Student: What is the starting design, and how does it sit on its target?

The target is a tRNA (Cmo5U34)-methyltransferase from Alphaproteobacteria: MSSKANHFTANGYRARVERQVPGLNDLHRIVGLLLAETMAESGSVLALGAGGGMELQALREHHPGWTFAAVDPSADMIAQATETLGGDLDRISFTHGYIDDAPAGPFDGATCLLVLHFLEREERLRTLRELRRRLRTGAPLVVVHHSFPTGDEDRWLDRYADFQIARGADAARTRAGIASMKDKLPALSPSEDEALLQRAGFERVALFYAALTFKGWISFAA

The binder is a 66-residue minibinder: MEKEIDEMLEKIFDFIKEKNVKLPWSDQAFLYDVAAFPDFFEDLKEVFEALKKLMKIYEERVKEKQ

The two are predicted to dock like this:
């Protein structure tokens, strides 16, 4: 067996995300429930970010009438997502690319989980606008990513480090690494992220998930 | 080995910024995970080799765009 540490094996990637996102499995279930409040049983979902297939696995399992168009710029992540799904791509299609490469829709709902915190403000707004354009008016969008108050970053990052340490991470190394995250991740404040959703054409923006540095919003294509 | 990894990460982040390299989100996640959560990885030699491979990929992308 060859080592492929940089290829984000399904086990390795899944384990890392499960350790990072508080309540990840319940979060995926909640996302589906929020979408279902407005989506019909036979609706289409645009998922920006394949996420190693975990989101798709959860949503498909509990919403058997939904179809999914998943978009990811990493062929390796798409391969890992396929592996997570057991090679069964029933009602799931993948696009290798970014939002500009995504099918035109209109989609009945969309998700963008653990993506936006990698995008600077202008590209984040542009990406949200492209998501809006592909959604039927009134369709839900669920986003989840790191978002924490400007001017209070150190405190919130320390809280997140405490969470990782409580789960077995080395204290000194974790605190040093989390400090590095402050300078490298283009996270915005919650108020900034909410404003971007509104500017991108989403209304009724509501916080539904707040877990240390992570925030999740439900909103609707205006 | 941790020192070598930290030095390579700094080089990669500097290169990405200087050349405005567009990365897949999973690459960014991997780089941040190595930086913030080295305990997630069992074999640091493999992590270092992965970082070197990524750096070569990014360097090649920049050369192809010129």
């Amino acid at each position: 067996m060859s080592s492929k540490a940089n290829h984000f094996t399904a086990n390795g990637y899944r384990a890392r995300v499960e350790r990072q996102v508080p309540g990840l499995n319940d979060l995926h279930r909640i996302v589906g429930l929020l979408l279902a409040e407005t989506m019909a049983e036979s609706g289409s979902v645009l998922a920006l970010g394949a996420g190693g297939g975990m989101e798709l696995q959860a949503l498909r399992e509990h919403h058997p009438g939904w179809t999914f168009a998943a978009v990811d710029p990493s062929a390796d992540m798409i391969a890992q997502a396929t592996e997570t799904l057991g090679g069964d791509l029933d009602r799931i299609s993948f696009t290798h690319g970014y939002i500009d490469d995504a099918p035109a829709g209109p989609f009945d709902g969309a998700t963008c989980l653990l993506v936006l915190h990698f995008l600077e403000r202008e590209e984040r707004l542009r990406t949200l606008r492209e998501l809006r354009r592909r959604l039927r008016t009134g369709a839900p969008l669920v986003v989840v990513h790191h978002s924490f108050p400007t001017g209070d970053e150190d405190r919130w990052l320390d809280r997140y480090a405490d969470f990782q340490i409580a789960r077995g991470a080395d204290a000194a190394r974790t605190r040093a690494g989390i400090a590095s995250m402050k300078d490298k991740l283009p996270a915005l404040s919650p108020s900034e992220d909410e404003a971007l959703l509104q500017r991108a054409g989403f209304e009724r923006v509501a916080l539904f998930y707040a877990a240390l540095t992570f925030k999740g919003w439900i909103s609707f294509a205006a | 080995m941790e020192k070598e990894i930290d030095e390579m990460l700094e080089k990669i982040f500097d290169f990405i910024k200087e050349k405005n390299v567009k990365l897949p989100w999973s690459d960014q996640a991997f780089l941040y995970d190595v930086a913030a959560f080295p305990d997630f990885f069992e074999d640091l030699k493999e992590v270092f080799e992965a970082l070197k491979k990524l750096m070569k990929i990014y360097e090649e992308r920049v050369k192809e765009k010129q």

Tutor: Its second helix and the flanking loops make most of the contacts. Binder W25 nestles among the target's L48, G49, P73, Y98, V115 and F118, while binder D33 forms a salt bridge with target R16. In the following loop, F37 and F40 lie against target Q20 and its neighbours. All structures and binding outcomes here are computed, not measured.

Student: What does V34Q do?

Tutor: It ranks far lower. V34, in the binder's second helix, has no lasting target contact, yet with glutamine no reliable pose emerges. Contacts don't explain this; perhaps the hydrophobic valine supports the binder's own fold.

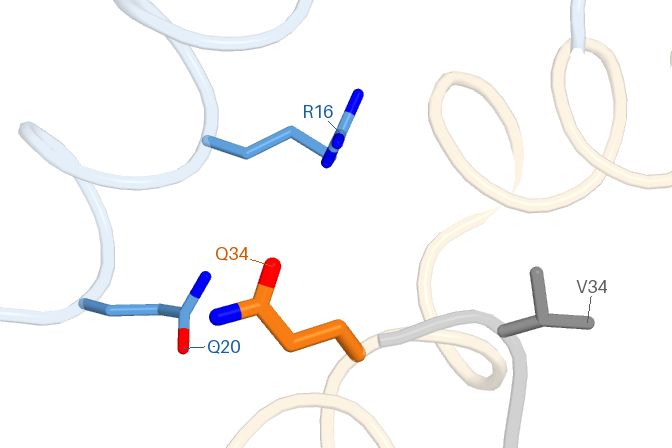
V34Q overlaid on the earlier pose near target R16 and Q20, with the old side chain gray, the new one orange and target residues blue. Here and below, any dashes link polar atoms that lie close in one sampled model; the description keeps to bonds found in a majority of the models.

Student: What about L23P/Y32F?

Tutor: Predicted affinity rises, and this variant becomes the working design. In the binder's loop, L23's backbone hydrogen bond to target Y98 gives way to one from K22, with P23 only grazing Y98. F32 keeps the tyrosine's contacts with target F118, K184 and L185, but lacks the hydroxyl to bond with K184's backbone. Proline may stiffen the loop, and phenylalanine may suit that largely nonpolar patch, but their contributions can't be separated.

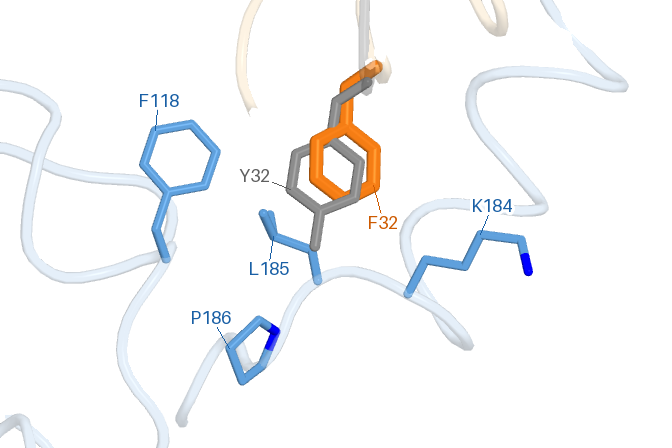
Y32F beside target F118, K184, L185 and P186.

Student: And F30I?

Tutor: Computed binding goes down sharply. In the working design, F30 of the second helix rests against target T9. Isoleucine touches F8 instead, and binder D27 and L54 also lose hold of T9. The flat ring probably organizes this corner in a way a branched side chain cannot.

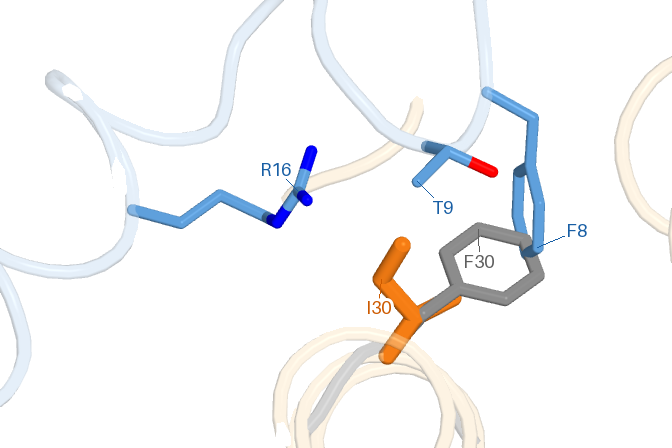
F30I with target F8, T9 and R16.

Student: How does F13D/Q28V fare?

Tutor: The modelled interface deteriorates badly. In the binder's first helix, D13 replaces the ring's packing against target K184 with a salt bridge, while E10 loses its own bridge to that lysine. V28 still meets target F118, as glutamine did. Binder K22 and D27 lose their hydrogen bonds to target Y98 and T9, so the new charge pair comes with wider losses, attributable to either mutation.

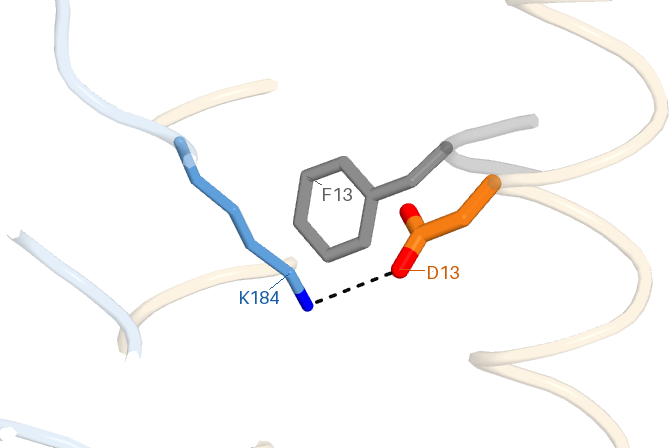
F13D next to target K184.

Student: What happens with W25Y?

Tutor: It ranks lower. Tyrosine keeps most of the tryptophan's partners but no longer reaches target L48 or D72. The smaller ring presumably fills this mostly hydrophobic pocket less completely.

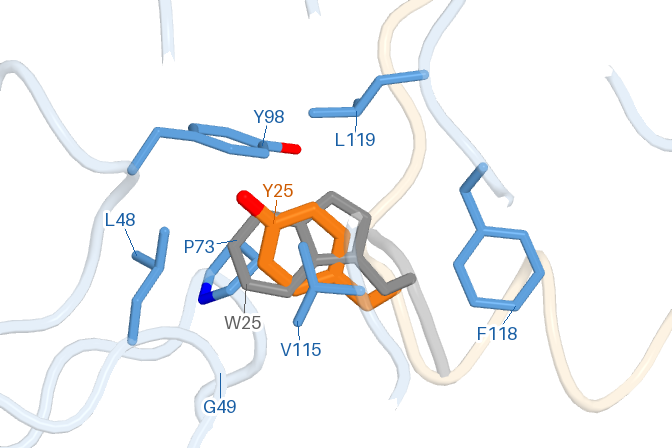
W25Y among target L48, G49, P73, Y98, V115, F118 and L119.

Student: And F30H/A50I?

Tutor: Predicted affinity falls steeply. Binder F30 lay against target T9, and A50, in the third helix, against F8; now the binder has no dependable placement. Histidine is more polar and isoleucine bulkier than what each replaces, and either could upset that packing.

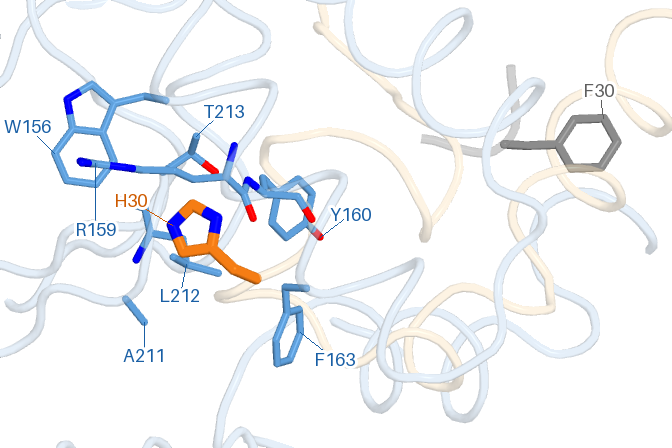
F30H overlaid on the earlier pose, with target W156, R159, Y160, F163, A211, L212 and T213.

Student: What does E46L do?

Tutor: This variant ranks much lower. E46, in the binder's third helix, has no persistent target contact, yet leucine leaves the pose uncertain. The contacts offer no explanation.

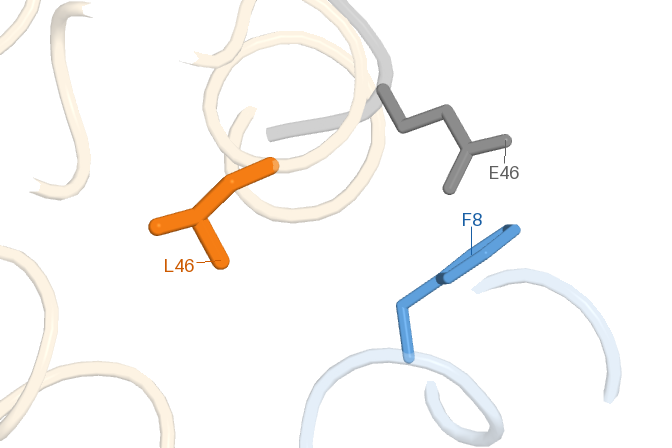
E46L overlaid on the earlier pose near target F8.

Student: How about F30P?

Tutor: Computed binding drops a long way, and no convincing pose remains. Proline removes the ring that met target T9 and lacks the backbone NH a helix needs. Alongside the isoleucine and histidine variants, this suggests a need for phenylalanine's size and shape.

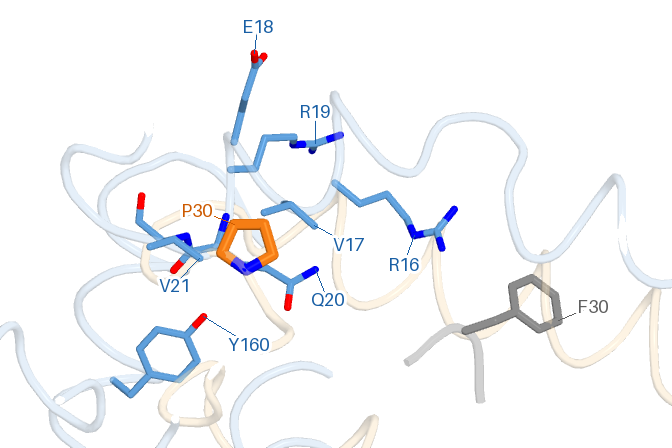
F30P overlaid on the earlier pose, with target R16, V17, E18, R19, Q20, V21 and Y160.

Student: And A36N?

Tutor: The modelled interface deteriorates markedly. A36, late in the binder's second helix, fits against target G177 and I178. Asparagine keeps only G177, and binder D27 loses its hydrogen bond to target T9. The spot seems too snug and nonpolar for an amide.

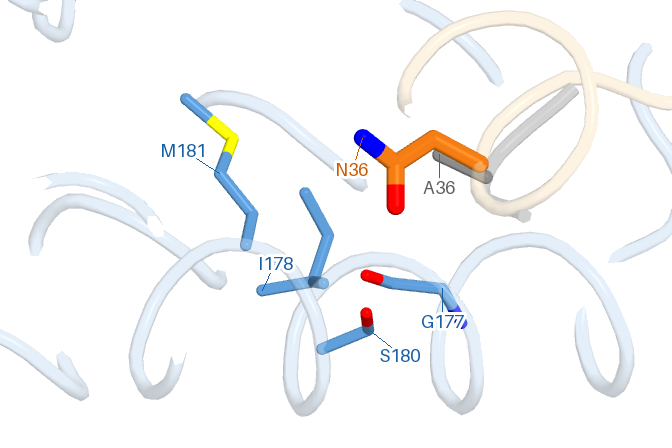
A36N facing target G177, I178, S180 and M181.

Student: What comes of F13I/V34I?

Tutor: Predicted affinity falls. Binder I13 loses the ring's contact with target K184, and I34 loses valine's faint touch on R173. Binder D39 gains packing against target D170, but E10's salt bridge to K184 goes, as do the contacts of D27 and F30 with T9. Staying hydrophobic is apparently not enough, though either mutation could be responsible.

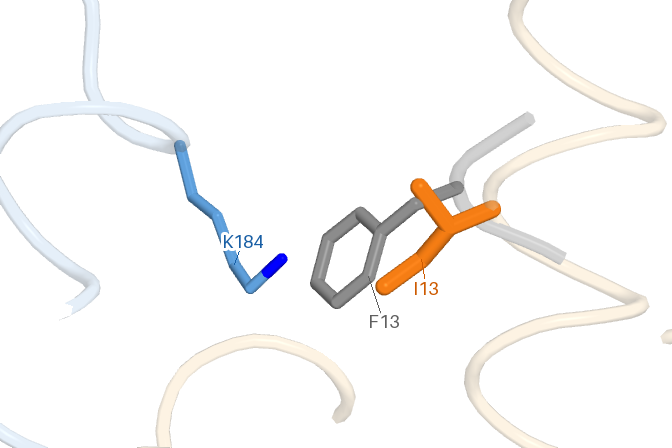
F13I near target K184.

Student: And E10Q/F40A?

Tutor: It ranks below the working design. Neutral Q10 gives up the salt bridge to target K184. In the binder's loop, F40 spanned target R16, R19 and Q20, whereas alanine reaches only R16. A ring can cover the long stems of those side chains as a methyl cannot, but the two losses are confounded here.

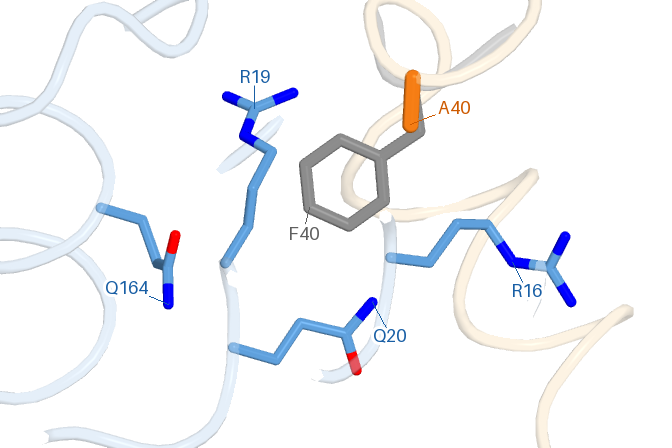
F40A with target R16, R19, Q20 and Q164.

Student: What about F13G/P38E?

Tutor: Computed binding goes far down. Binder F13 lay against target K184 and P38 against R173, and the variant finds no trustworthy pose. Glycine can loosen a helix and losing proline can loosen a loop, so either might outweigh any attraction between glutamate and R173.

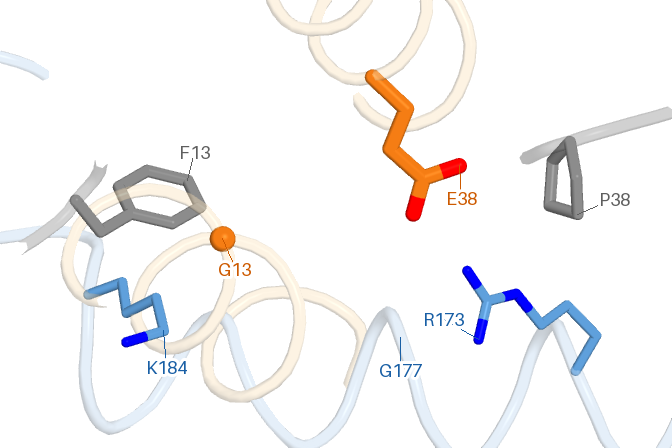
F13G/P38E overlaid on the earlier pose, with target R173, G177 and K184.

Student: How does S26D/D39N do?

Tutor: The modelled interface deteriorates severely. Binder S26 hydrogen-bonded to target S74 and touched M77; aspartate merely contacts S74 and sits near the like-charged D72. At binder position 39, the hydrogen bond moves from target D170's backbone to G168's. The pose shifts, and binder E10, K22 and P24 lose contacts. Repulsion is a plausible cause, though D39N may contribute.

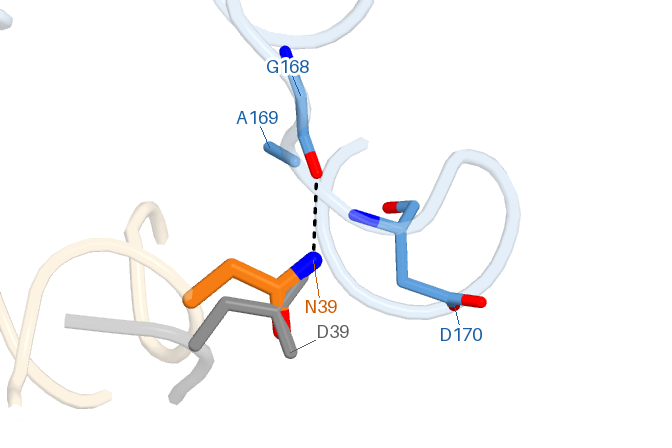
D39N beside target G168, A169 and D170.

Student: And E10D?

Tutor: Predicted affinity is essentially unchanged, so the working design keeps E10. The shorter aspartate only brushes target K184, while binder A36 picks up target M181. The salt bridge looks dispensable, which hints that F40A was the costlier half of E10Q/F40A.

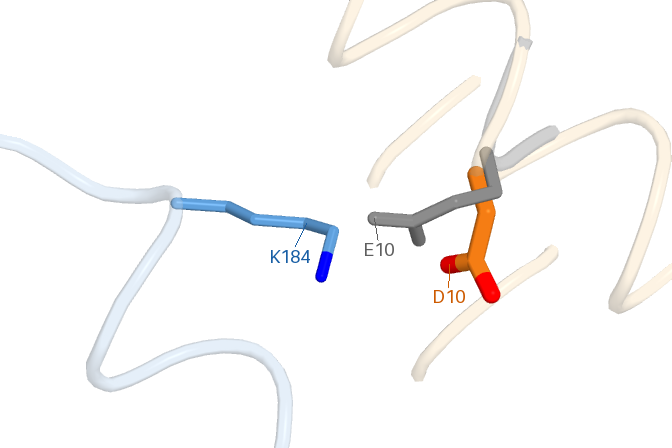
E10D near target K184.

Student: What does P24S/A36N give?

Tutor: It ranks far lower. Binder P24 lay against target P73 and S74, and serine keeps only P73. N36 again loses target I178, and binder D39 now sits close to the like-charged target D170. Since A36N alone causes a large drop, the serine's effect is unclear.

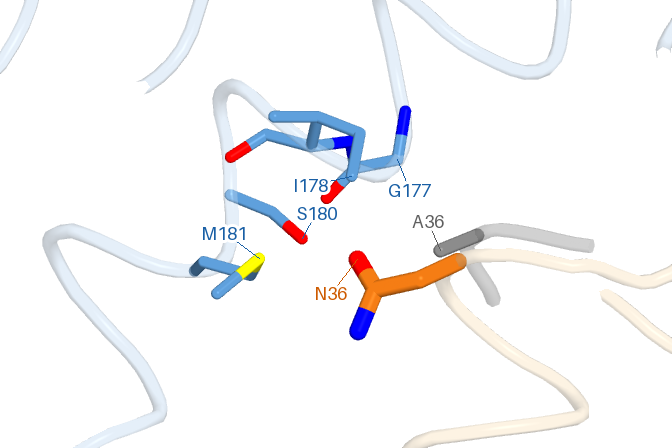
A36N with target G177, I178, S180 and M181.

Student: And K22R?

Tutor: Computed binding holds about level, and K22 stays. Both loop residues lie against target Y98 and bond to it through their backbone. Arginine adds a salt bridge to target E123 but remains near the positive R126, which may limit the benefit.

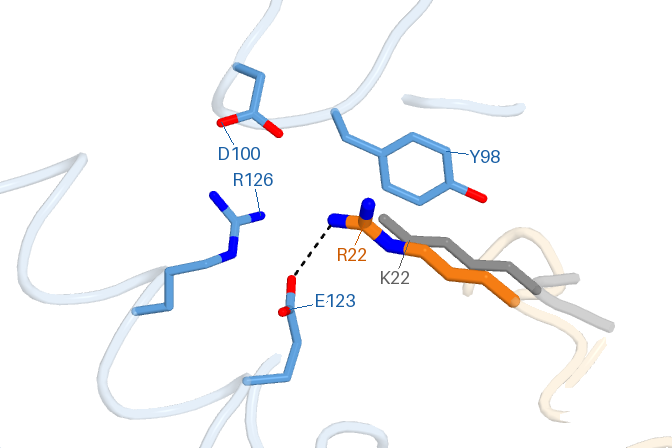
K22R among target Y98, D100, E123 and R126.

Student: What about S26A/F40I?

Tutor: Predicted affinity falls greatly, with no credible pose left. Alanine lacks the hydroxyl that bonded to target S74, and isoleucine lacks the flat face that covered R16, R19 and Q20. Either loss could matter.

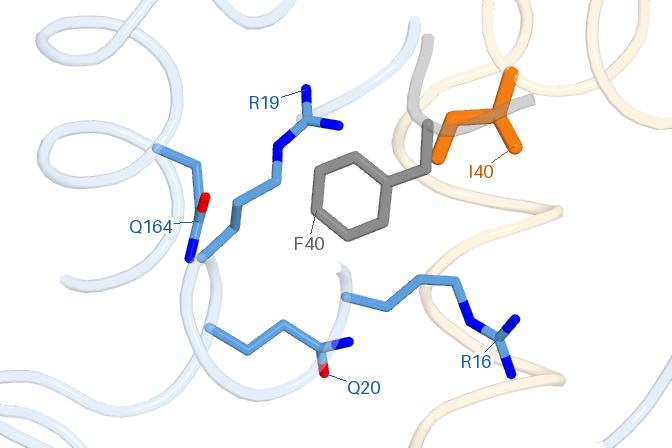
F40I overlaid on the earlier pose, with target R16, R19, Q20 and Q164.

Student: And A35L?

Tutor: The modelled interface improves, and the mutation joins the working design. A35, in the binder's second helix, hardly reached target R173 and G177. Leucine extends to S180, M181 and K184, probably filling spare room with nonpolar packing against the methionine and the lysine's stem.

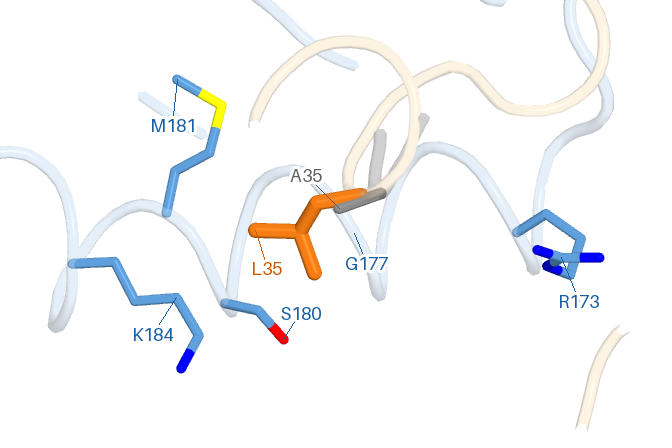
A35L with target R173, G177, S180, M181 and K184.

Student: Which design comes out best overall?

Tutor: The one carrying L23P/Y32F/A35L, which ranks higher than the start and has a confidently predicted interface: MEKEIDEMLEKIFDFIKEKNVKPPWSDQAFLFDVLAFPDFFEDLKEVFEALKKLMKIYEERVKEKQ

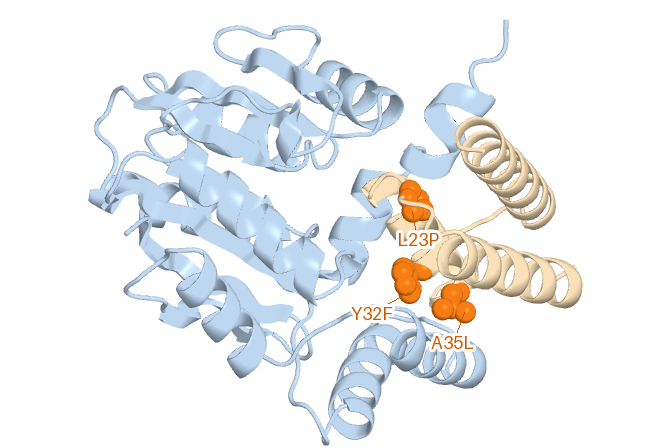
The whole final complex, with the target pale blue, the binder pale orange and side chains that differ from the start as orange spheres.

Student: So what does this target want from a binder?

Tutor: The predictions favor well-fitted nonpolar side chains along the binder's second helix: tryptophan at 25 for the pocket by target L48 and F118, phenylalanine at 30 against T9, leucine at 35 against M181, and a small alanine at 36 against I178.

With less certainty, because these were changed in pairs, they favor binder P23 together with F32, phenylalanines at 13 and 40 against target K184 and R16, and serine at 26 bonding to S74. Binder D33 and F37 sit by target Q20 in both the starting and final designs, but were never varied.

Salt bridges from binder positions 10 and 22 appear to add little. The predictions argue against shrinking the aromatic anchors, putting an amide at 34 or 36, and probably placing negative charge near target D72. They also disfavor leucine at binder 46, so a residue with little target contact is not automatically free to change.